A binder for this site on the coiled coil domain-containing protein of Methylomonas lenta has to cover a largely helical surface where nonpolar side chains lie among charges of both signs. The chemical problem is to bury the former without stranding the latter.

The target sequence was: MCASVPTPFKIAAMLDLSEYTDAHQSLKPNNSKEHIMKTKNEYIEILATELKELSAEIDVLTEKADKASDLVKQSCVENIEGLRSKQAAAIEKMQELEESRGEAWEELKHTADSIWDELRTGLSAVAAKFK

The starting binder, a 91-residue minibinder, was: SKSSRIAELYIYAAYRYMDKEDRKLFEEFLKKNKGKSPAEQYEGLAKLLKDYLKKMKKESGGSKSKEYKRREKFLKKTIKVLKKAAKEEKQ

In silico complex, binder last:
């Protein structure tokens, strides 16, 4: 049996908001080296796409924890809440990146990379509990 | 739209903070309101999330754990973002 379909992307499509509803279909070529504003917008879209995927993985892990033994489920609760906290921090960082201008964006980029790395690492650690 | 990317992420994450029963209400709202203006949709979602915050507070029994405070802060931010987006759509 394959993993369940990620429901959250359908929510965005139902609102008929932004181009994010379309970006999920295709892998984007990396062509972000031509201009600072162009590079910034492409970087942000890559991060937003990954955040949607990571968020769907949190949902999968939540469902696995709900079906697990009471001991395993209880051991995952704090970790899953931590992932949701990191998800919230990532969204706030996205807003800062969107609003940033000029030279400040490079420092924000490094902070954003760290937040996404933490989210990826946390997801892997929770997933390992089910192996 | 310049803030739609951010609003979408907040809406999506807010949906994730809801349990399965409450998600159905969120999904039904989206389906019934798909053809309405963006401002109407943003305002309706803001009201839905305000009602959800009231439910969360009642279910917490007055206790404000760290998890409750994080969820509350995030959902309040989402409501603020939605109200701002609704105002921008009316202008």
């Amino acid at each position: 049996m394959c993993a369940s379909v990620p429901t959250p992307f359908k929510i965005a499509a139902m609102l008929d908001l932004s181009e994010y509803t379309d970006a999920h279909q295709s892998l984007k070529p990396n062509n972000s080296k031509e201009h600072i504003m162009k590079t910034k917008n492409e970087y942000i879209e890559i991060l937003a796409t990954e955040l949607k995927e990571l968020s769907a993985e949190i949902d999968v892990l939540t469902e696995k924890a709900d079906k697990a033994s009471d001991l395993v489920k209880q051991s995952c609760v704090e970790n899953i809440e931590g992932l949701r906290s990191k998800q919230a921090a990532a969204i706030e960082k996205m807003q800062e990146l969107e609003e940033s201008r000029g030279e400040a964006w490079e420092e924000l980029k490094h902070t954003a990379d760290s937040i996404w790395d933490e989210l990826r690492t946390g997801l892997s650690a929770v997933a390992a509990k089910f192996k | 739209s310049k803030s739609s990317r951010i609003a979408e992420l907040y809406i999506y994450a807010a949906y994730r903070y809801m349990d399965k029963e409450d998600r159905k209400l969120f999904e039904e709202f989206l389906k019934k309101n798909k053809g309405k203006s963006p401002a109407e949709q943003y305002e309706g979602l803001a009201k839905l999330l305000k009602d959800y915050l009231k439910k969360m507070k009642k279910e917490s029994g007055g206790s404000k754990s760290k998890e409750y405070k994080r969820r509350e802060k995030f959902l309040k931010k989402t409501i603020k973002v939605l109200k701002k987006a609704a105002k921008e759509e009316k202008q």

All structures and binding effects below are computed estimates that experiments would have to confirm. The binder's first helix supplied most of the contacts, supported mainly by its fourth. Each mutant was compared with the parent sequence, meaning the best design up to that point.

In the mutant with methionine in place of Tyr12 and leucine in place of Ala13, both in the first helix, predicted binding was far stronger than in the starting binder. Ala13 had only grazed the target, whereas leucine lay against its Gln87, Ala88 and Ile91, plausibly filling an underused space. Methionine stayed against target Lys52 and Ser55 but gave up tyrosine's backbone hydrogen bonds, and binder Arg23 lost its salt bridge to target Asp59. Both changes were carried forward as the new parent sequence.

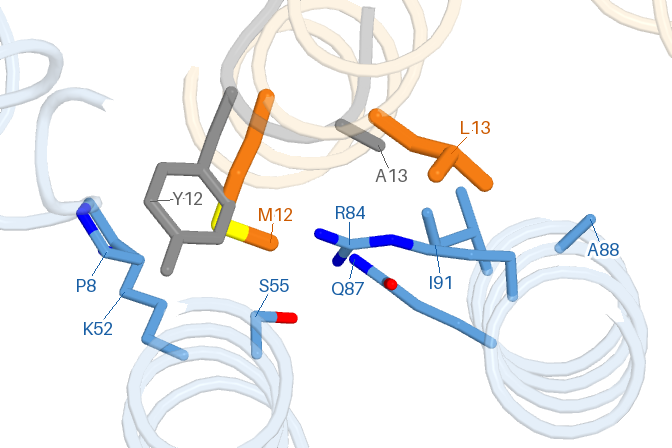
Methionine in place of Tyr12 and leucine in place of Ala13 near target Lys52, Ser55, Gln87, Ala88 and Ile91, with old side chains gray, new ones orange and target residues blue. Here and below, any dashes link polar atoms that lie close in one sampled model; some don't hold up in repeat predictions, and the text doesn't count them.

Introducing lysine in place of Arg71 and leucine in place of Phe74 was expected to make binding far weaker. In the fourth helix, Arg71 had formed a salt bridge with target Glu81, and Phe74 had covered target Ala88 and Ile91. The mutant could not be placed reliably on the target, so preserving charge and nonpolar character was apparently not enough.

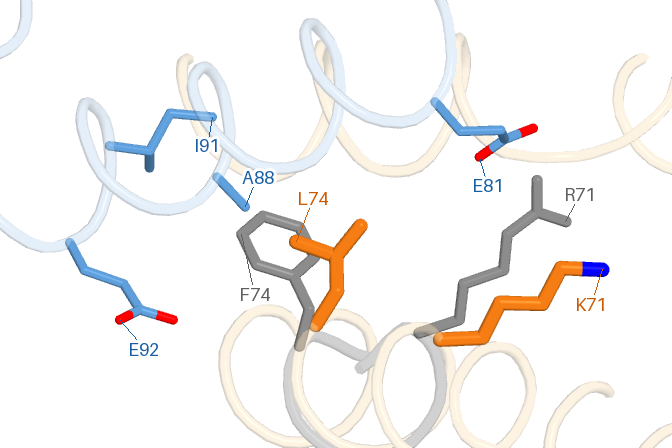
Leucine in place of Phe74 and lysine in place of Arg71, laid onto the parent pose near target Glu81, Ala88, Ile91 and Glu92.

Computationally, the binder carrying lysine in place of Leu9 and threonine in place of Val81 bound far less favorably than the parent sequence. No dependable binding mode emerged. Leu9 had sat among target Ala48, Leu51, Lys52, Ile91 and Met94, while Val81 only brushed target Gln95. The cost of burying a charge in that mostly nonpolar pocket was the likelier cause.

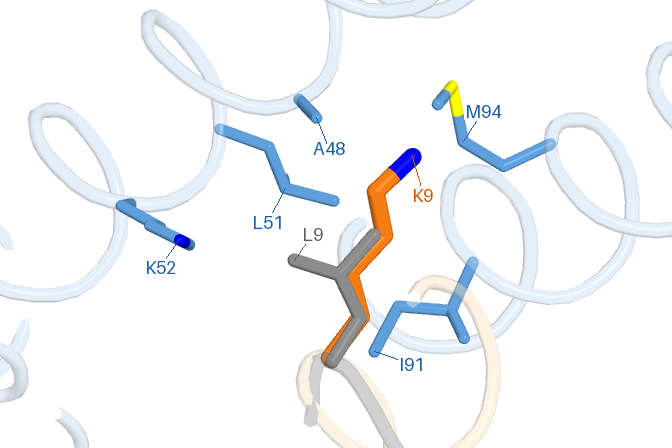
Lysine in place of Leu9, laid onto the parent pose among target Ala48, Leu51, Lys52, Ile91 and Met94.

With aspartate in place of Ser1 and methionine in place of Glu8, the modelled association was much weaker and its geometry uncertain. Ser1, at the chain's tip, had scarcely met target Thr21, but Glu8 had formed a salt bridge with target Lys52. Neutral methionine could not replace that pairing, which may explain the loss.

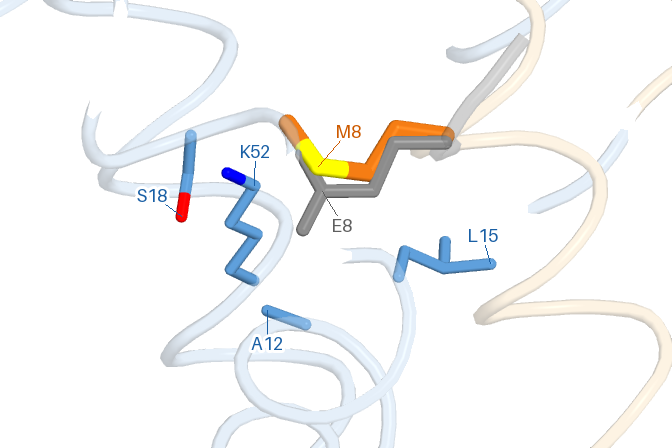
Methionine in place of Glu8, laid onto the parent pose near target Ala12, Leu15, Ser18 and Lys52.

Adding tyrosine in place of Leu9 and threonine in place of Pro38 was predicted to weaken binding greatly, and it left the binder's position unresolved. Pro38, in the third helix, had made only marginal contact with target Leu17. Tyrosine's rigid ring and polar hydroxyl may have fitted poorly where leucine had nestled between target Leu51, Ile91 and Met94.

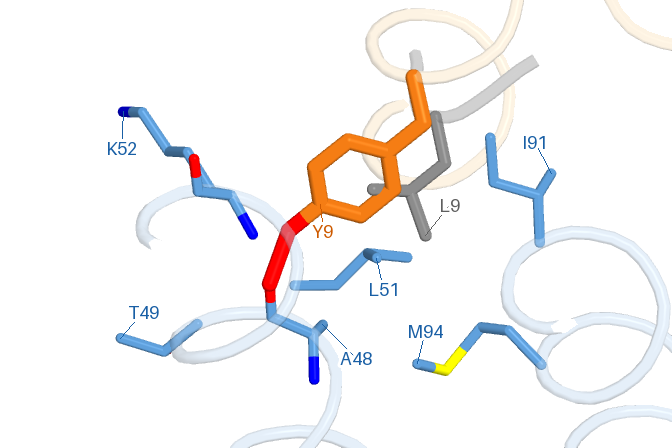
Tyrosine in place of Leu9, with target Ala48, Thr49, Leu51, Lys52, Ile91 and Met94.

The binder carrying phenylalanine in place of Tyr17 and alanine in place of Lys34 compared very unfavorably in the calculations, with no credible pose. In the parent sequence, Tyr17 had lightly touched target Arg84, Ser85 and Ala88, and Lys34 had reached from a loop to target Asp16. The changes removed a hydroxyl and a charge, but these modest contacts did not explain so large a loss.

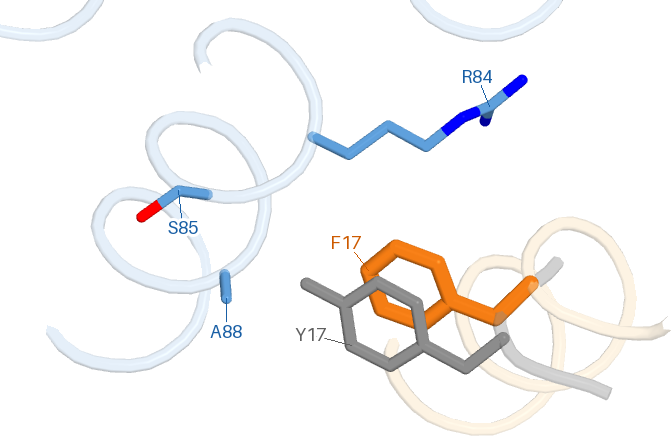
Phenylalanine in place of Tyr17 beside target Arg84, Ser85 and Ala88.

In the mutant with serine in place of Met12 and tyrosine in place of Val81, predicted binding was far weaker, and no trustworthy complex was obtained. Serine was probably too short to reproduce methionine's contact with target Lys52 and Ser55. A bulky ring at position 81, on the rim near target Gln95, could also have interfered.

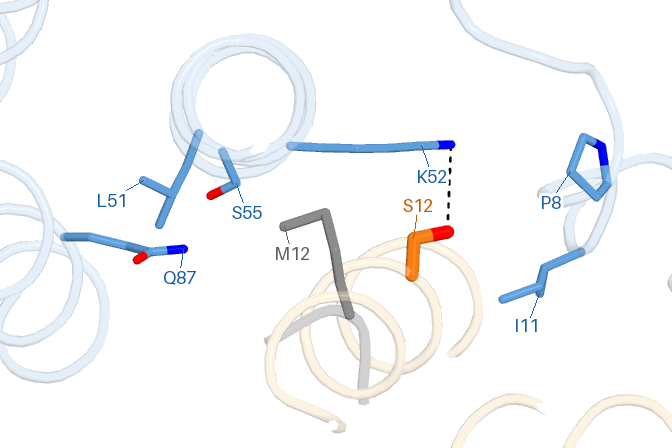
Serine in place of Met12, with target Pro8, Ile11, Leu51, Lys52, Ser55 and Gln87.

Introducing methionine in place of Arg16 and asparagine in place of Leu45 was expected to make binding weaker. Arg16 had formed a salt bridge with target Asp59, despite lying against the like-charged target Arg84. The mutant adopted a different pose, with methionine against target Leu51, Lys52 and Ser55, suggesting that the salt bridge had helped set the orientation. Neither residue at position 45, in the third helix, made lasting contact with the target.

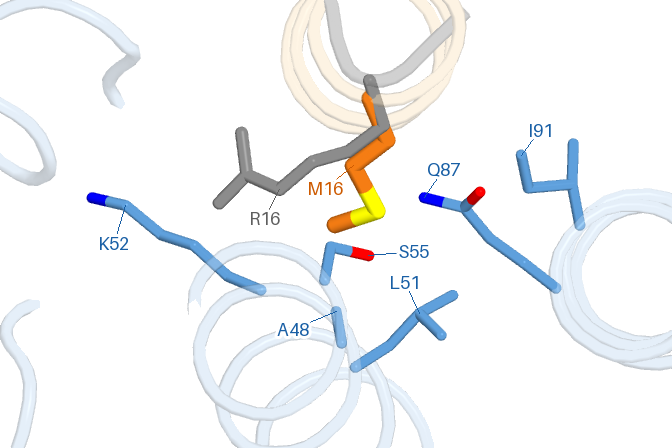
Methionine in place of Arg16, with the old binder laid onto the new pose near target Leu51, Lys52 and Ser55.

Computationally, the binder carrying threonine in place of Met12 and glutamine in place of Arg70 bound far less favorably and had no well-defined placement. Arg70, in the fourth helix, had only skimmed target Ser85. Threonine, like serine, probably lacked the reach to cover target Lys52, although neither short residue was tested alone.

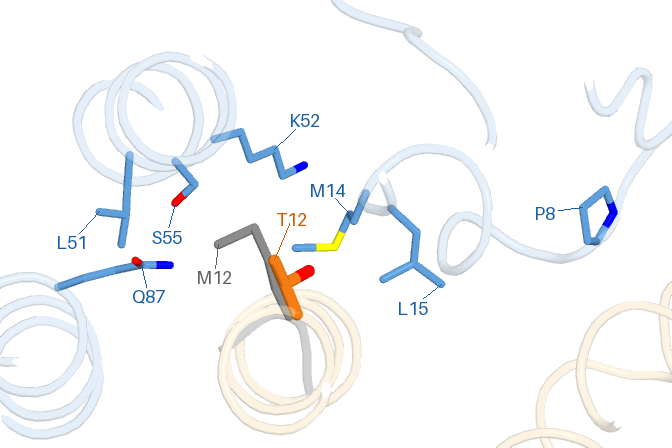
Threonine in place of Met12, with target Pro8, Leu51, Lys52, Ser55 and Gln87.

With methionine in place of Arg5 and aspartate in place of Glu27, modelled binding was much weaker and the arrangement of the chains doubtful. Arg5 had formed salt bridges with target Glu45 and Glu98 and a hydrogen bond with target Asn41, while resting on target Ile44 and Ala48. Methionine could mimic only the nonpolar part. Glu27, in the second helix, had no persistent target contact, making the lost charge at position 5 the more probable cause.

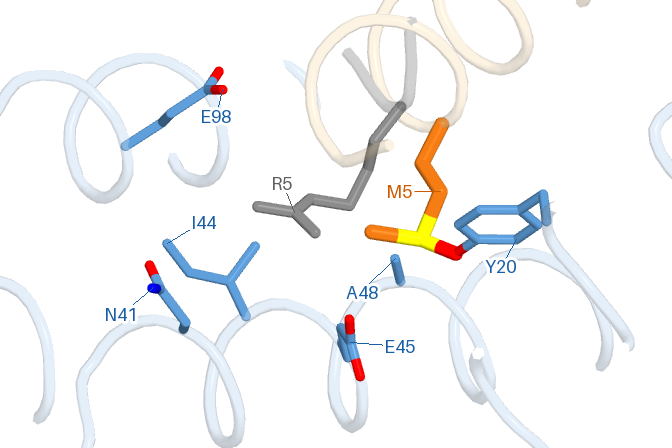
Methionine in place of Arg5 among target Asn41, Ile44, Glu45, Ala48 and Glu98.

Adding glutamine in place of Arg16 and lysine in place of Phe74 was predicted to weaken binding. The pose shifted, and glutamine hydrogen-bonded to target Asp59, Arg84, Gln87 and the Ser55 backbone. Lysine retained contact with target Ala88 but not Ile91. The new hydrogen bonds apparently did not offset the combined loss of a salt bridge and aromatic packing.

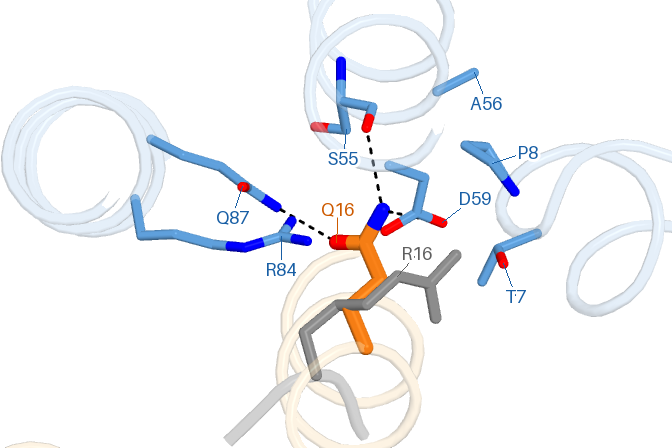
Glutamine in place of Arg16, with target Ser55, Asp59, Arg84 and Gln87.

The binder carrying arginine in place of Lys2 and leucine in place of Lys31 fared far worse in predicted binding and could not be positioned with confidence. Lys2 had lain against target Glu98, and Lys31, in the second helix, had no consistent target partner. Since arginine preserved the charge at position 2, the contacts offered no clear explanation.

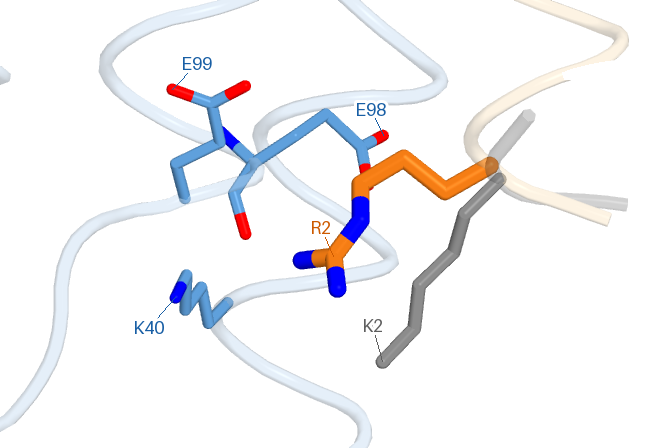
Arginine in place of Lys2, laid onto the parent pose near target Lys40, Glu98 and Glu99.

In the mutant with leucine in place of Arg5 and proline in place of Glu27, the computed association was far weaker, without a reliable pose. Leucine, like methionine, could not pair with target Glu45 and Glu98. Proline may also have disrupted the binder's second helix, so the loss could not be assigned to position 5 alone.

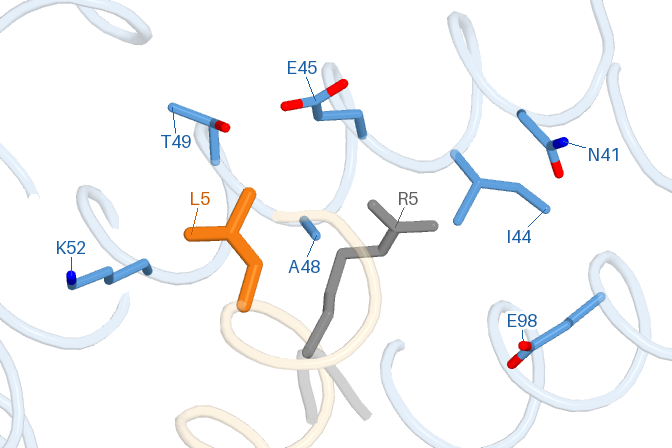
Leucine in place of Arg5, with target Asn41, Ile44, Glu45, Ala48 and Glu98.

Introducing serine in place of Lys2 and glutamine in place of Leu13 was expected to make binding tighter. Serine hydrogen-bonded to target Glu98, which lysine had merely leaned against. Glutamine gave up contact with target Gln87 and Ala88 but kept Ile91 and hydrogen-bonded to the backbone of target Arg84. Either new bond could have helped, although binder Arg5 lost its own to target Asn41. This mutant became the parent sequence.

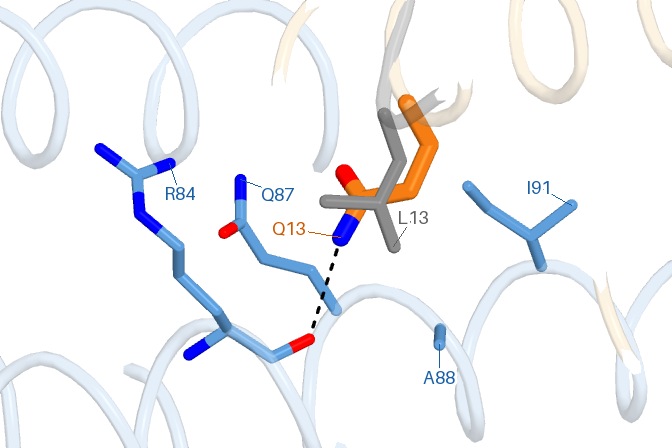
Glutamine in place of Leu13 beside target Arg84, Gln87, Ala88 and Ile91.

Computationally, the binder carrying lysine in place of Ser3 and threonine in place of Phe74 bound less favorably than the new parent sequence. Lysine gained a salt bridge to target Glu98, but threonine lost phenylalanine's contacts with target Ala88, Ile91 and Glu92. Binder Gln13 also lost its hydrogen bond, and binder Arg16 its salt bridge. The ring at position 74 may therefore have helped seat the first helix as well.

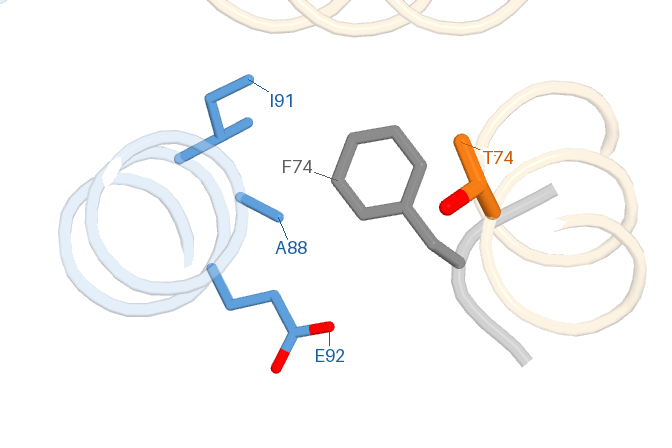
Threonine in place of Phe74 opposite target Ala88, Ile91 and Glu92.

With glutamate in place of Met12 and leucine in place of Gln13, predicted binding was far stronger. Methionine had rested against target Pro8 and Lys52, whereas glutamate formed a salt bridge with that lysine. The restored leucine traded glutamine's hydrogen bond for contact with target Arg84, Gln87, Ala88 and Ile91. Charge pairing beside broader nonpolar burial plausibly accounted for the gain, though the two were not separated. Both changes joined Ser2 in the parent sequence.

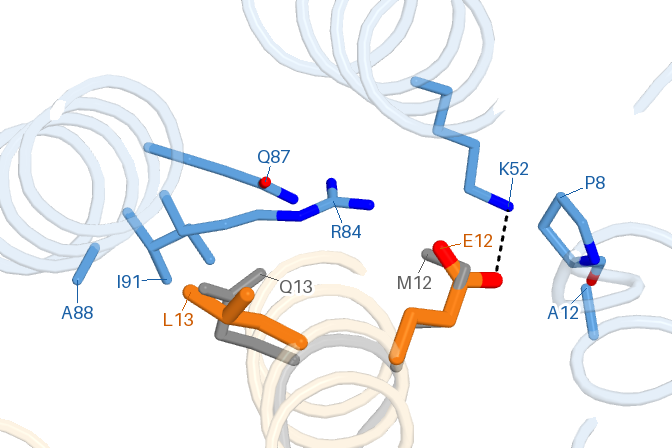
Leucine in place of Gln13 and glutamate in place of Met12, with target Lys52, Arg84, Gln87, Ala88 and Ile91.

Adding phenylalanine in place of Tyr10 and lysine in place of Glu12 was predicted to make binding far weaker. In a shifted pose, phenylalanine kept target Ile91 but lost tyrosine's contact with target Glu92 and its hydrogen bond to target Gln95. Lysine, probably repelled by target Lys52, lay against target Ala12, and the salt bridge was gone.

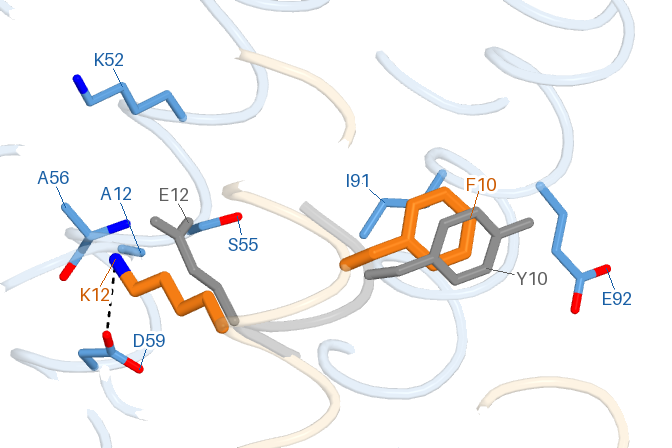
Lysine in place of Glu12 and phenylalanine in place of Tyr10, with target Ala12, Lys52, Ile91 and Glu92.

The binder carrying tryptophan in place of Lys31 and asparagine in place of Arg71 compared very unfavorably in the calculations, and its pose was indeterminate. In the parent sequence, Lys31 had only glancing contact with target Met14, as had Arg71 with target Glu81. Such slight contacts did not account for the size of the loss.

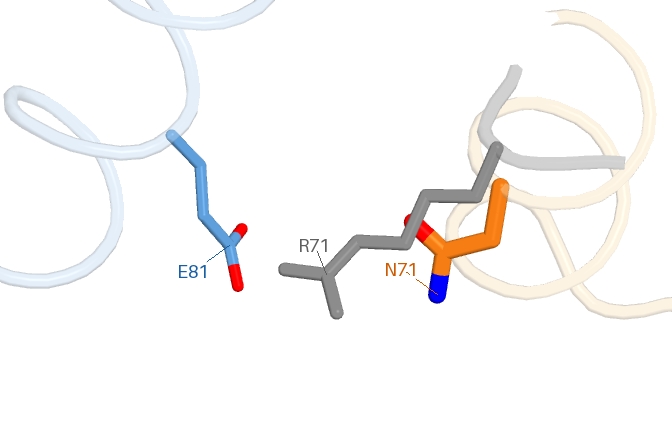
Asparagine in place of Arg71, laid onto the parent pose near target Glu81.

The best design overall had serine in place of Lys2, glutamate in place of Tyr12 and leucine in place of Ala13. It was predicted to bind far better than the starting binder, through a confidently modelled interface.

Its sequence was: SSSSRIAELYIELAYRYMDKEDRKLFEEFLKKNKGKSPAEQYEGLAKLLKDYLKKMKKESGGSKSKEYKRREKFLKKTIKVLKKAAKEEKQ

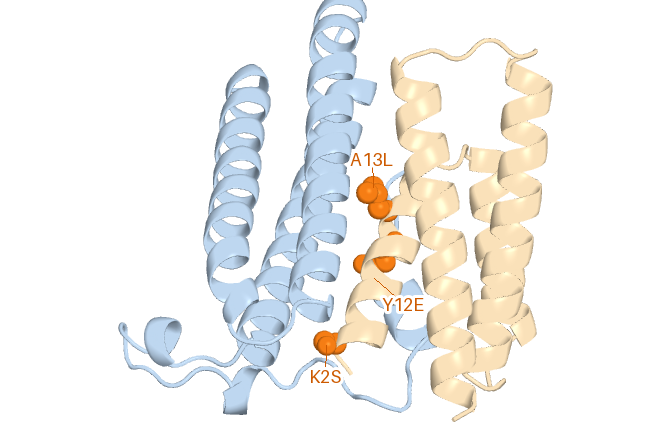
The final complex, with the target pale blue, the binder pale orange and side chains that differ from the start as orange spheres.

Taken together, the predictions favored a nonpolar core around target Ile91, although changes always came in pairs and individual roles remained inferences. That core comprised binder Leu9 in the pocket bounded by target Ala48 and Met94, with Leu13 and the ring of Phe74 over target Ala88. Glutamine was also accommodated at position 13. At the edge, Tyr10 offered a hydroxyl to target Gln95, and serine was acceptable at position 2.

Around the core, the predictions favored complementary charges: binder Arg5 facing target Glu45, Glu12 facing target Lys52, and Arg16 facing target Asp59. They argued against a charge or an aromatic ring at binder position 9, short or positive side chains at 12, neutral replacements at 5, 8 or 16, and loss of the ring at 74. Even lightly engaged residues such as binder Tyr17, Lys31 and Arg71 were best left alone, since every mutant that altered them was predicted to bind far more weakly.